# Nanobody design against a flavodoxin-like domain-containing protein from Planctomycetota

Target sequence: MKTGVIVLAHGSKVKSGNEGLFKVAEMLRAMGKWDMVDPCFLQLAQPRFTDVVKNTVEKGVKRIVVMPLLLFSGNHVIKDIPDEIEGEKKKYPEVEFFYASSLGADERIAQIAADRIDEAMNY

Starting nanobody, numbered sequentially along the chain: QVQLQESGGGLVQPGGSLRLSCAASGSVSDINTMGWYRQPPGKQREWVATISSGGYTAYADSVKGRFAISRDNAKNTVYLQMNDLKPEDTAVYYCNAYAGFTESWGQGTQVTVSS

Predicted starting complex, target first:
């Protein structure tokens, strides 16, 4: 059974605010663990969540994991994304949708922050 | 407002190539993602490819390896190089751009791949 990963952000009108999602999606794809890995946005940037779901389903994927690239569980994680997923479930009842947790508090996140702190001091 | 104008469509044999261009004008300083959609005969418009302002790309699986999206930010122009064209690629191709909160569409350019 093929598994597709959709890496999702809300979208930003600020140009630089959207670049990270594309880059992380490329990194996840390079791991080679899933049959498809694609980025998408809920709004304000392309590709849209609904466009990418359609593309994934048309490739014959029956299992979709939605991965919110968000640090914490704000309104997007709790309401907006689940609402969008419910809409797609009704549209594609033959597809299993899984909703991954946000990144959250993790030692690897703290290490990234430590690296950024050191970089700011020119280490 | 951003205005988008496509060009480069035409008639081509299967296996051939075309290069589409889309020039943006108007309030172009806010342009974020640009991309291409297509509408095959009798079907709904579908996403084809996207390019971010920093040059990151995403493609519909049906065109991966055959199509290449690129952009010239100085000219506010996005390109779609279409190689190994197939009859199923026949469609009107639409340019799309986000600028600030606004999504803009071009008028479309016809691509016909005859078998």
């Amino acid at each position: 059974m093929k598994t597709g990963v959709i890496v999702l952000a809300h979208g930003s009108k600020v140009k630089s605010g959207n670049e990270g999602l594309f880059k992380v999606a490329e990194m996840l794809r390079a791991m080679g663990k899933w049959d498809m890995v694609d980025p998408c946005f809920l709004q304000l940037a392309q590709p849209r969540f609904t466009d990418v779901v359609k593309n994934t389903v048309e490739k014959g994927v029956k299992r979709i994991v939605v991965m919110p690239l968000l640090l914490f569980s704000g309104n997007h994680v709790i309401k907006d994304i689940p609402d969008e997923i419910e809409g797609e479930k009704k549209k594609y009842p033959e597809v299993e949708f899984f909703y991954a947790s946000s990144l959250g508090a993790d030692e690897r996140i703290a290490q990234i922050a430590a690296d950024r702190i050191d970089e700011a001091m020119n280490y | 407002q951003v205005q988008l104008q496509e060009s480069g469509g035409g008639l081509v044999q299967p296996g051939g190539s075309l290069r589409l261009s889309c020039a943006a004008s108007g309030s172009v300083s806010d342009i974020n993602t640009m991309g291409w959609y297509r509408q095959p005969p009798g079907k709904q418009r579908e996403w084809v490819a996207t390019i971010s302002s920093g040059g990151y790309t995403a493609y519909a699986d049906s065109v991966k390896g055959r199509f290449a999206i690129s952009r010239d930010n100085a000219k506010n122009t996005v390109y779609l190089q279409m190689n190994d064209l197939k009859p199923e690629d026949t469609a009107v191709y639409y340019c799309n751009a986000y600028a600030g909160f606004t999504e803009s569409w071009g008028q479309g350019t016809q691509v016909t791949v005859s078998s």

All structures and changes in binding described here were predicted, not measured.

## Trial 1: serine 29 to tyrosine, threonine 50 to isoleucine

The binder's Ser29, in CDR1, made a backbone hydrogen bond to target Lys15, and its Thr50, in CDR2, rested against target Gln46 and Pro47. The variant scored far below the starting design, which remained the incumbent, or best so far. No reliable pose emerged, perhaps because of the added bulk or the loss of the hydroxyl beside Gln46.

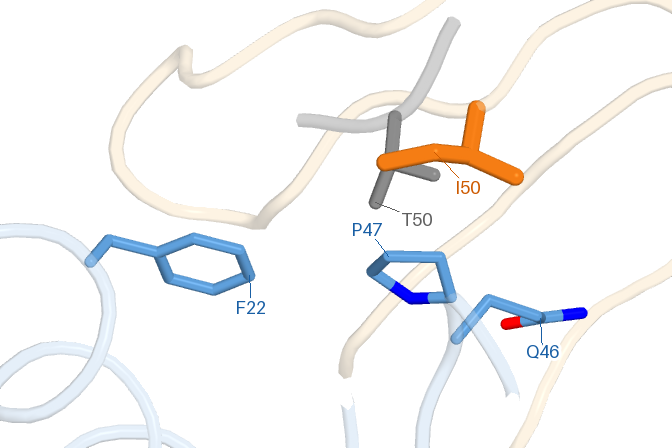
Threonine 50 to isoleucine near target Phe22, Gln46 and Pro47, with the old side chain gray, the new one orange and target residues blue. Each close-up shows one of several predicted models, with close polar atoms joined by dashes; the text follows the consensus of the predictions, so the two can differ.

## Trial 2: glycine 55 to serine, tyrosine 56 to histidine

In CDR2, Gly55 grazed target Glu19, while Tyr56 lay along a target helix at Phe22, Lys23 and Glu26. Predicted binding was essentially unchanged, and the incumbent stayed. Ser55 made no lasting contact. His56 lost Glu26 but kept Phe22 and Lys23, suggesting that a smaller ring could do much the same job.

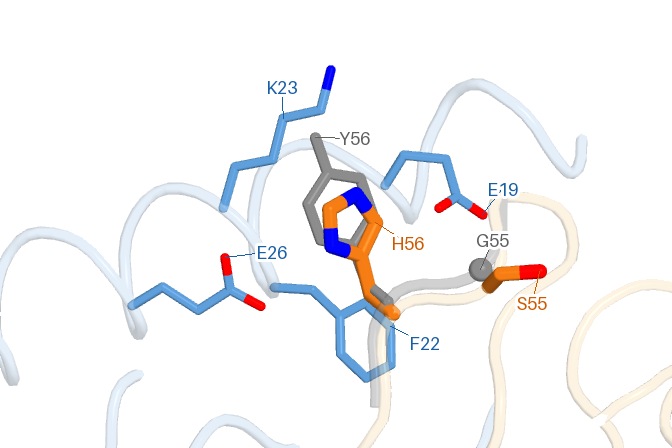
Glycine 55 to serine and tyrosine 56 to histidine, beside target Glu19, Phe22, Lys23 and Glu26.

## Trial 3: serine 52 to threonine, tyrosine 98 to glycine

Ser52, in CDR2, hydrogen-bonded to target Glu19 and touched Phe22. Tyr98, in CDR3, covered the target loop of Leu44, Ala45 and Gln46 and hydrogen-bonded to Arg48. By the model, the variant was far less likely to bind, and it had no dependable pose. Glycine removed an entire ring from the loop, a plausible cause, although Thr52 may have contributed.

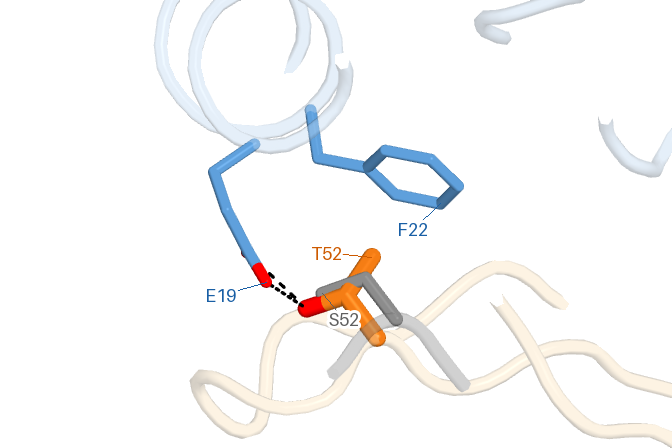
Serine 52 to threonine beside target Glu19 and Phe22.

## Trial 4: alanine 58 to tyrosine, tyrosine 98 to phenylalanine

Ala58, in CDR2, only brushed target Phe22, while Tyr98 had its ring on target Leu44 to Gln46 and its hydroxyl at Arg48. The pair was predicted to boost binding and became the incumbent.

Tyr58 packed against target Phe22 and Pro39 and hydrogen-bonded to Glu26. Phe98 kept the loop packing but gave up the bond to Arg48, which now formed a salt bridge with binder Glu103. Binder Thr33 gained packing on target Gln46, and Ser29 lost its bond to Lys15. Either broader coverage of Phe22 or the new charge pairing could explain the gain.

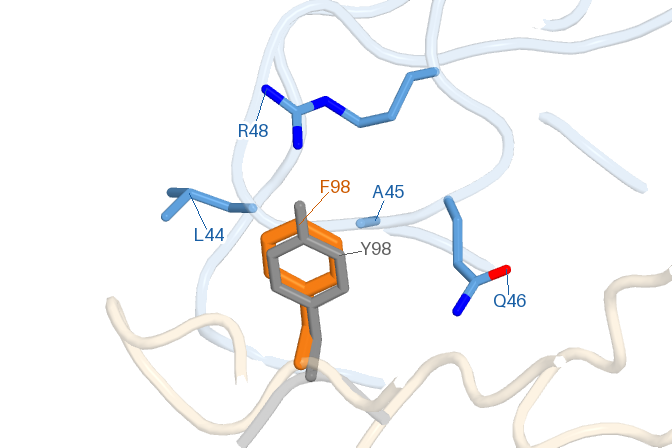
Tyrosine 98 to phenylalanine beside target Leu44, Ala45, Gln46 and Arg48.

## Trial 5: threonine 33 to leucine, glycine 35 to tryptophan

In CDR1, Thr33 touched target Phe22 and Gln46 and hydrogen-bonded to the Gln46 backbone; Gly35 lay just within reach of Gln46. These changes were predicted to diminish binding sharply, and the model could not place the variant with confidence. Leucine cannot make that side-chain bond, and tryptophan probably crowded the site.

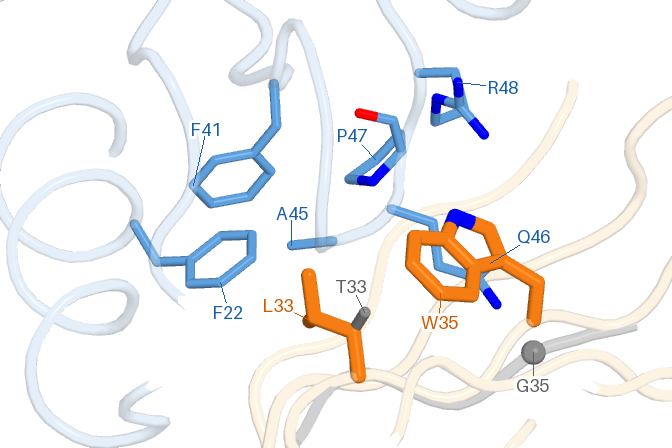
Threonine 33 to leucine and glycine 35 to tryptophan, overlaid on the incumbent's pose near target Phe22, Gln46 and Pro47.

## Trial 6: serine 52 to aspartate, tyrosine 58 to histidine

Ser52 bonded to target Glu19 and touched Phe22, while Tyr58 contacted Phe22, Pro39 and Glu26. The variant fell far below the incumbent in predicted binding, with no settled pose. Aspartate would put a negative charge against Glu19, and histidine might not reach Glu26.

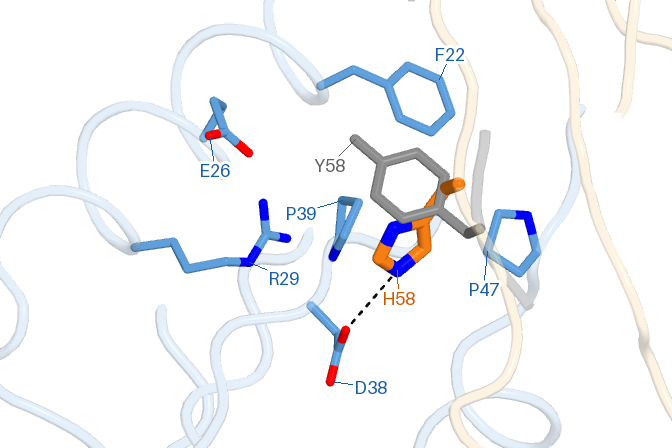
Tyrosine 58 to histidine near target Phe22, Glu26 and Pro39.

## Trial 7: asparagine 32 to histidine, tyrosine 56 to asparagine

Asn32, in CDR1, leaned on target Lys15, and Tyr56 spanned Phe22, Lys23 and Glu26. The model judged this variant much less likely to bind and found no convincing pose. Unlike the histidine tolerated earlier, Asn56 offered the helix no ring, though His32 could also have been responsible.

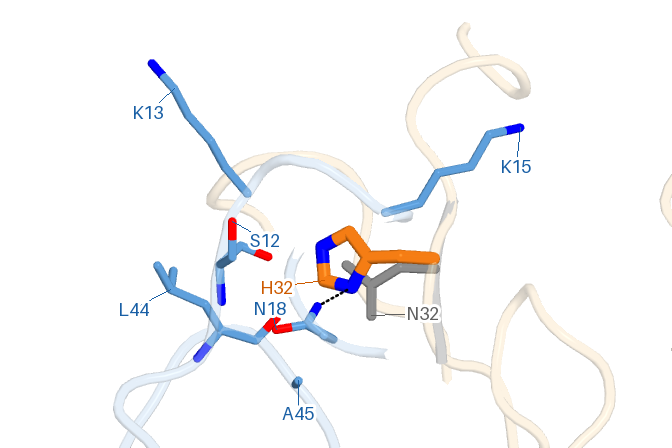
Asparagine 32 to histidine near target Lys13, Lys15 and Asn18.

## Trial 8: tyrosine 58 to proline, phenylalanine 101 to valine

Tyr58 contacted target Phe22, Pro39 and Glu26, and Phe101, in CDR3, packed against Lys13 and Leu44. The variant scored level with the incumbent, which was kept.

Pro58 retained only Phe22, while Val101 kept its predecessor's partners. Binder Ser29 regained its bond to target Lys15, Glu103 lost its salt bridge to Arg48, and binder Glu46 came near the like-charged target Glu58. Neither replaced ring appeared essential.

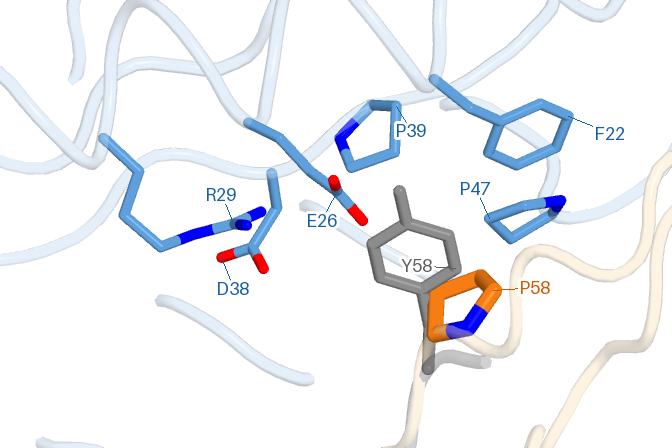
Tyrosine 58 to proline near target Phe22, Glu26 and Pro39.

## Trial 9: phenylalanine 98 to valine, glutamate 103 to phenylalanine

In CDR3, Phe98 covered target Leu44 to Gln46, and Glu103 paired with Arg48. Predicted binding diminished greatly, and no trustworthy pose remained. Since the salt bridge had vanished without net cost in trial 8, the missing ring at 98 was the likelier cause.

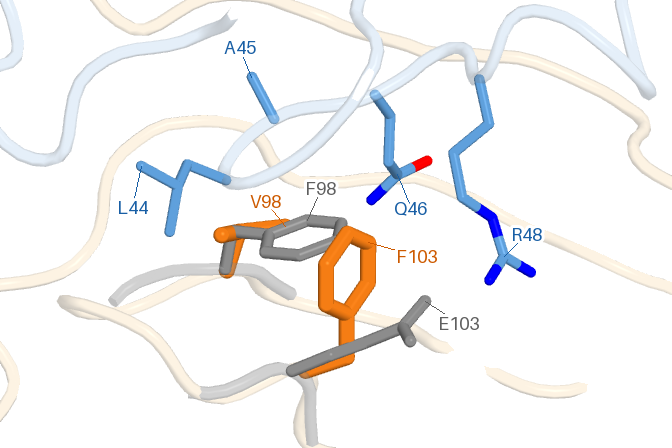
Phenylalanine 98 to valine and glutamate 103 to phenylalanine, beside target Leu44, Ala45, Gln46 and Arg48.

## Trial 10: aspartate 30 to tyrosine, tyrosine 58 to lysine

Asp30, in CDR1, had no regular partner, whereas Tyr58 met target Phe22, Pro39 and Glu26. The variant scored well below the incumbent, a large drop that left its pose uncertain. Lysine may have suited the nonpolar Phe22 and Pro39 poorly; the contacts did not explain any effect of Tyr30.

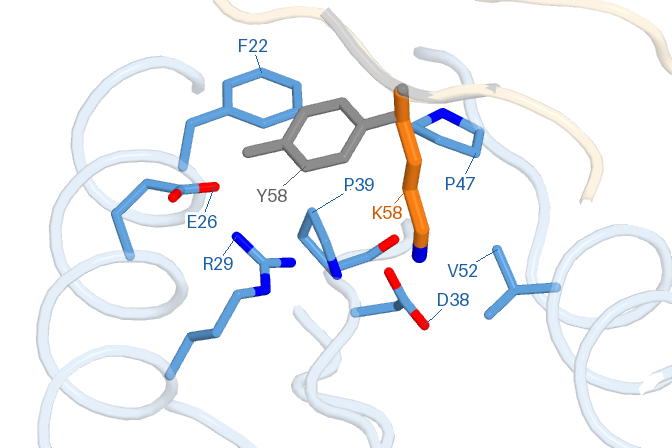
Tyrosine 58 to lysine, overlaid on the incumbent's pose near target Phe22, Glu26, Arg29 and Pro39.

## Trial 11: serine 52 to asparagine, glycine 100 to glutamate

Ser52 sat against target Glu19 and Phe22, and Gly100, in CDR3, skimmed Lys13 and Leu44. Binding became far less likely, by the model, with no credible pose. Asparagine may have missed serine's hydrogen-bond geometry, or the CDR3 loop may have needed glycine's flexibility.

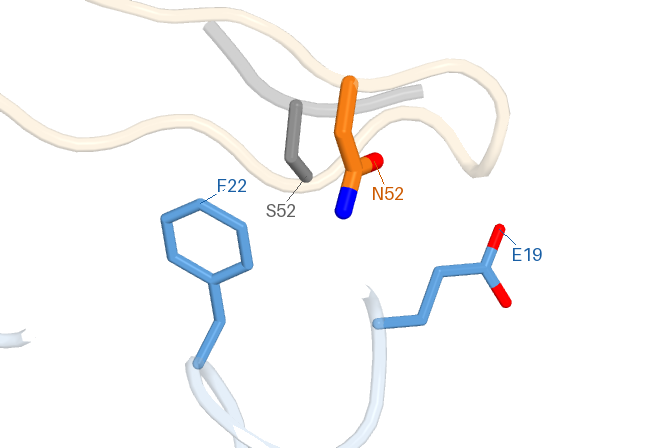
Serine 52 to asparagine beside target Glu19 and Phe22.

## Trial 12: serine 52 to tyrosine, phenylalanine 98 to tryptophan

Ser52 supplied a hydrogen bond to target Glu19 beside Phe22, and Phe98 lay over Leu44 to Gln46. The changes were predicted to diminish binding.

Trp98 kept the loop contacts. Tyr52 packed on target Phe22 and Phe41 and bonded to the Gln46 backbone, but abandoned Glu19. Binder Thr33 lost Phe22 and its own bond to that backbone, bonding to the Gln46 side chain instead, and Asn32 left Lys15. A large residue could thus fit at 52, but apparently at the expense of existing contacts.

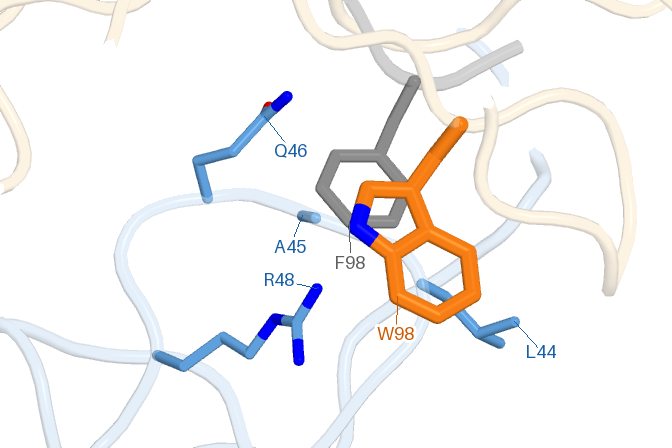
Phenylalanine 98 to tryptophan beside target Leu44, Ala45, Gln46 and Arg48.

## Trial 13: threonine 33 to phenylalanine, asparagine 96 to threonine

Thr33 touched target Phe22 and bonded to the Gln46 backbone, while Asn96, in CDR3, bonded to Gln46 through both backbone and side chain. The variant scored far below the incumbent and could not be placed reliably. Both changes probably disturbed the polar network around Gln46.

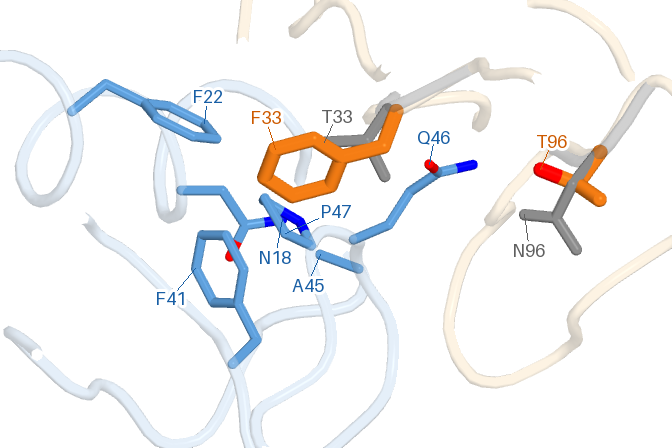
Threonine 33 to phenylalanine and asparagine 96 to threonine, overlaid on the incumbent's pose near target Phe22, Phe41 and Gln46.

## Trial 14: asparagine 32 to aspartate, phenylalanine 98 to valine

Asn32 packed against target Lys15, and Phe98 against Leu44 to Gln46. A steep fall in binding was predicted, with no clear pose. Val98 was shared with trial 9, which again pointed to the lost ring and left the effect of Asp32 unresolved.

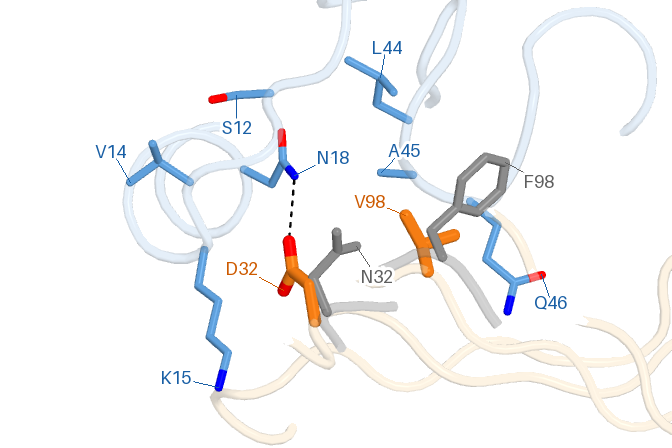
Asparagine 32 to aspartate and phenylalanine 98 to valine, near target Lys15, Asn18, Leu44 and Gln46.

## Trial 15: glycine 35 to glutamate, phenylalanine 98 to leucine

Gly35 lightly touched target Gln46, at the end of the stretch covered by Phe98. The model rated the variant far less likely to bind and gave no firm pose. Leucine may have been a poor substitute for a flat ring, and glutamate may have forced a charge into a tight space.

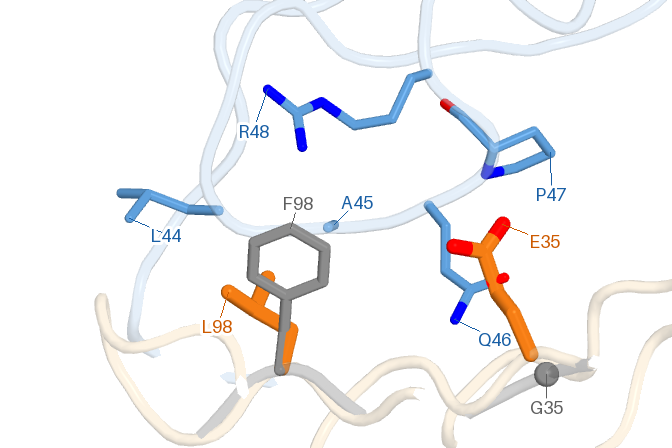
Glycine 35 to glutamate and phenylalanine 98 to leucine, overlaid on the incumbent's pose near target Leu44 to Arg48.

## Trial 16: glycine 54 to lysine, glycine 100 to methionine

Gly54, in CDR2, made a backbone hydrogen bond to target Glu19, and Gly100 grazed Lys13 and Leu44. This pair scored below the incumbent. Lys54 kept the bond and added packing on Glu19, while Met100 packed on Lys13. The added contacts did not explain the decline, but glycine permits backbone shapes that other residues resist.

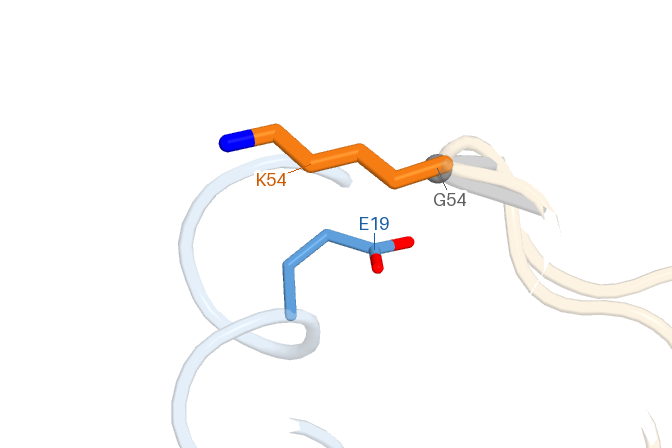
Glycine 54 to lysine beside target Glu19.

## Trial 17: serine 29 to aspartate, glycine 100 to histidine

Ser29 only brushed target Lys15 in the incumbent, and Gly100 was in similarly light contact with Lys13 and Leu44. Binding was predicted to diminish. Asp29 formed no salt bridge with Lys15, His100 packed on Lys13, and binder Tyr37 lost its packing on target Asp51. Once more, a side chain at 100 may have strained the loop.

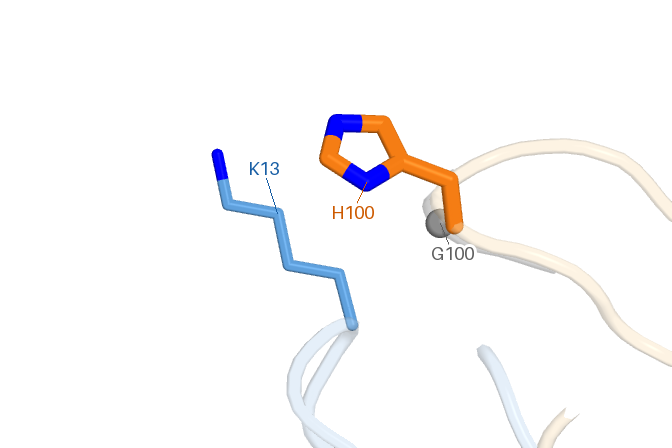
Glycine 100 to histidine beside target Lys13.

## Trial 18: asparagine 32 to aspartate, phenylalanine 101 to lysine

Asn32 rested on target Lys15, and Phe101 on Lys13 and Leu44. Together the changes were predicted to boost binding greatly, and the variant became the incumbent.

Asp32 kept Lys15 and gained a hydrogen bond to target Asn18, despite the like-charged Glu19 nearby. Lys101 lost Leu44 and packed against Lys13, also a like charge. Binder Ser29 regained its bond to Lys15, and Tyr56 reached Glu19. Meanwhile, binder Ser53 lost its Lys15 packing and its backbone bond to Glu19, and Tyr37 lost its packing on Asp51.

An acid beside Lys15 and Asn18 was a plausible source of the gain, though neither change was tested alone. The result also implicated Val98 in the drop in trial 14.

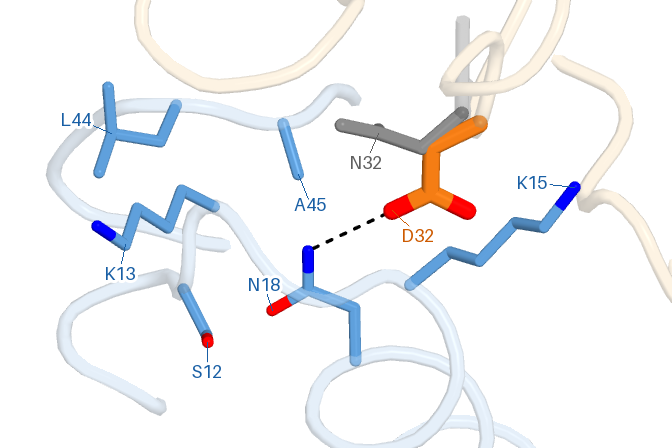
Asparagine 32 to aspartate near target Lys13, Lys15 and Asn18.

## The final design

The best design carried alanine 58 to tyrosine and tyrosine 98 to phenylalanine from trial 4, with asparagine 32 to aspartate and phenylalanine 101 to lysine from trial 18. By the model, it was far more likely to bind than the start, with moderate confidence in the interface.

Final sequence: QVQLQESGGGLVQPGGSLRLSCAASGSVSDIDTMGWYRQPPGKQREWVATISSGGYTYYADSVKGRFAISRDNAKNTVYLQMNDLKPEDTAVYYCNAFAGKTESWGQGTQVTVSS

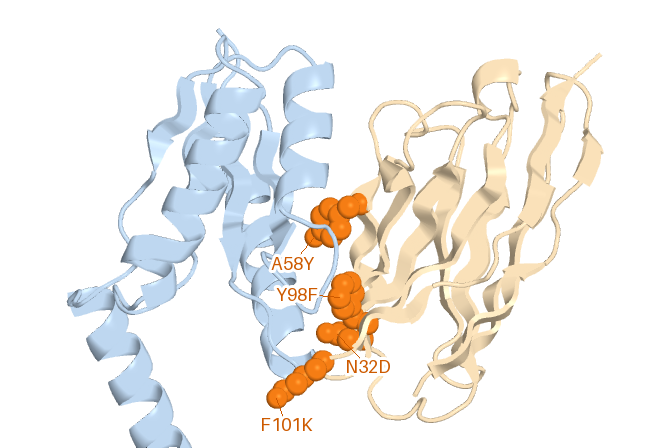
The final complex, with the target pale blue, the binder pale orange and the changed side chains as orange spheres.

## What the target wants from a binder

Because changes came in pairs, preferences at single positions were inferences. On the target's Leu44 to Gln46 loop, the predictions favored an aromatic ring at binder position 98, with Thr33, Thr50 and Asn96 supplying hydrogen bonds to Gln46. Along the target helix, they favored Ser52, Ser53 and Gly54 bonding to Glu19, a ring at 56 over Phe22 and Lys23, and aspartate at 32 beside Lys15 and Asn18. Positions 58 and 101 were more permissive, with tyrosine and lysine in the best design. The framework residues Tyr37, Trp47 and Asp61 met target Asp51, Asn55 and Lys59, but were never varied.

The predictions disfavored variants with a nonaromatic residue at 98, a large hydrophobic residue at 33, or any tested replacement for Ser52, Gly35 or Gly100. Extra packing did not by itself improve predicted binding, and preserving the hydrogen bonds to target Glu19 and Gln46 appeared to matter more.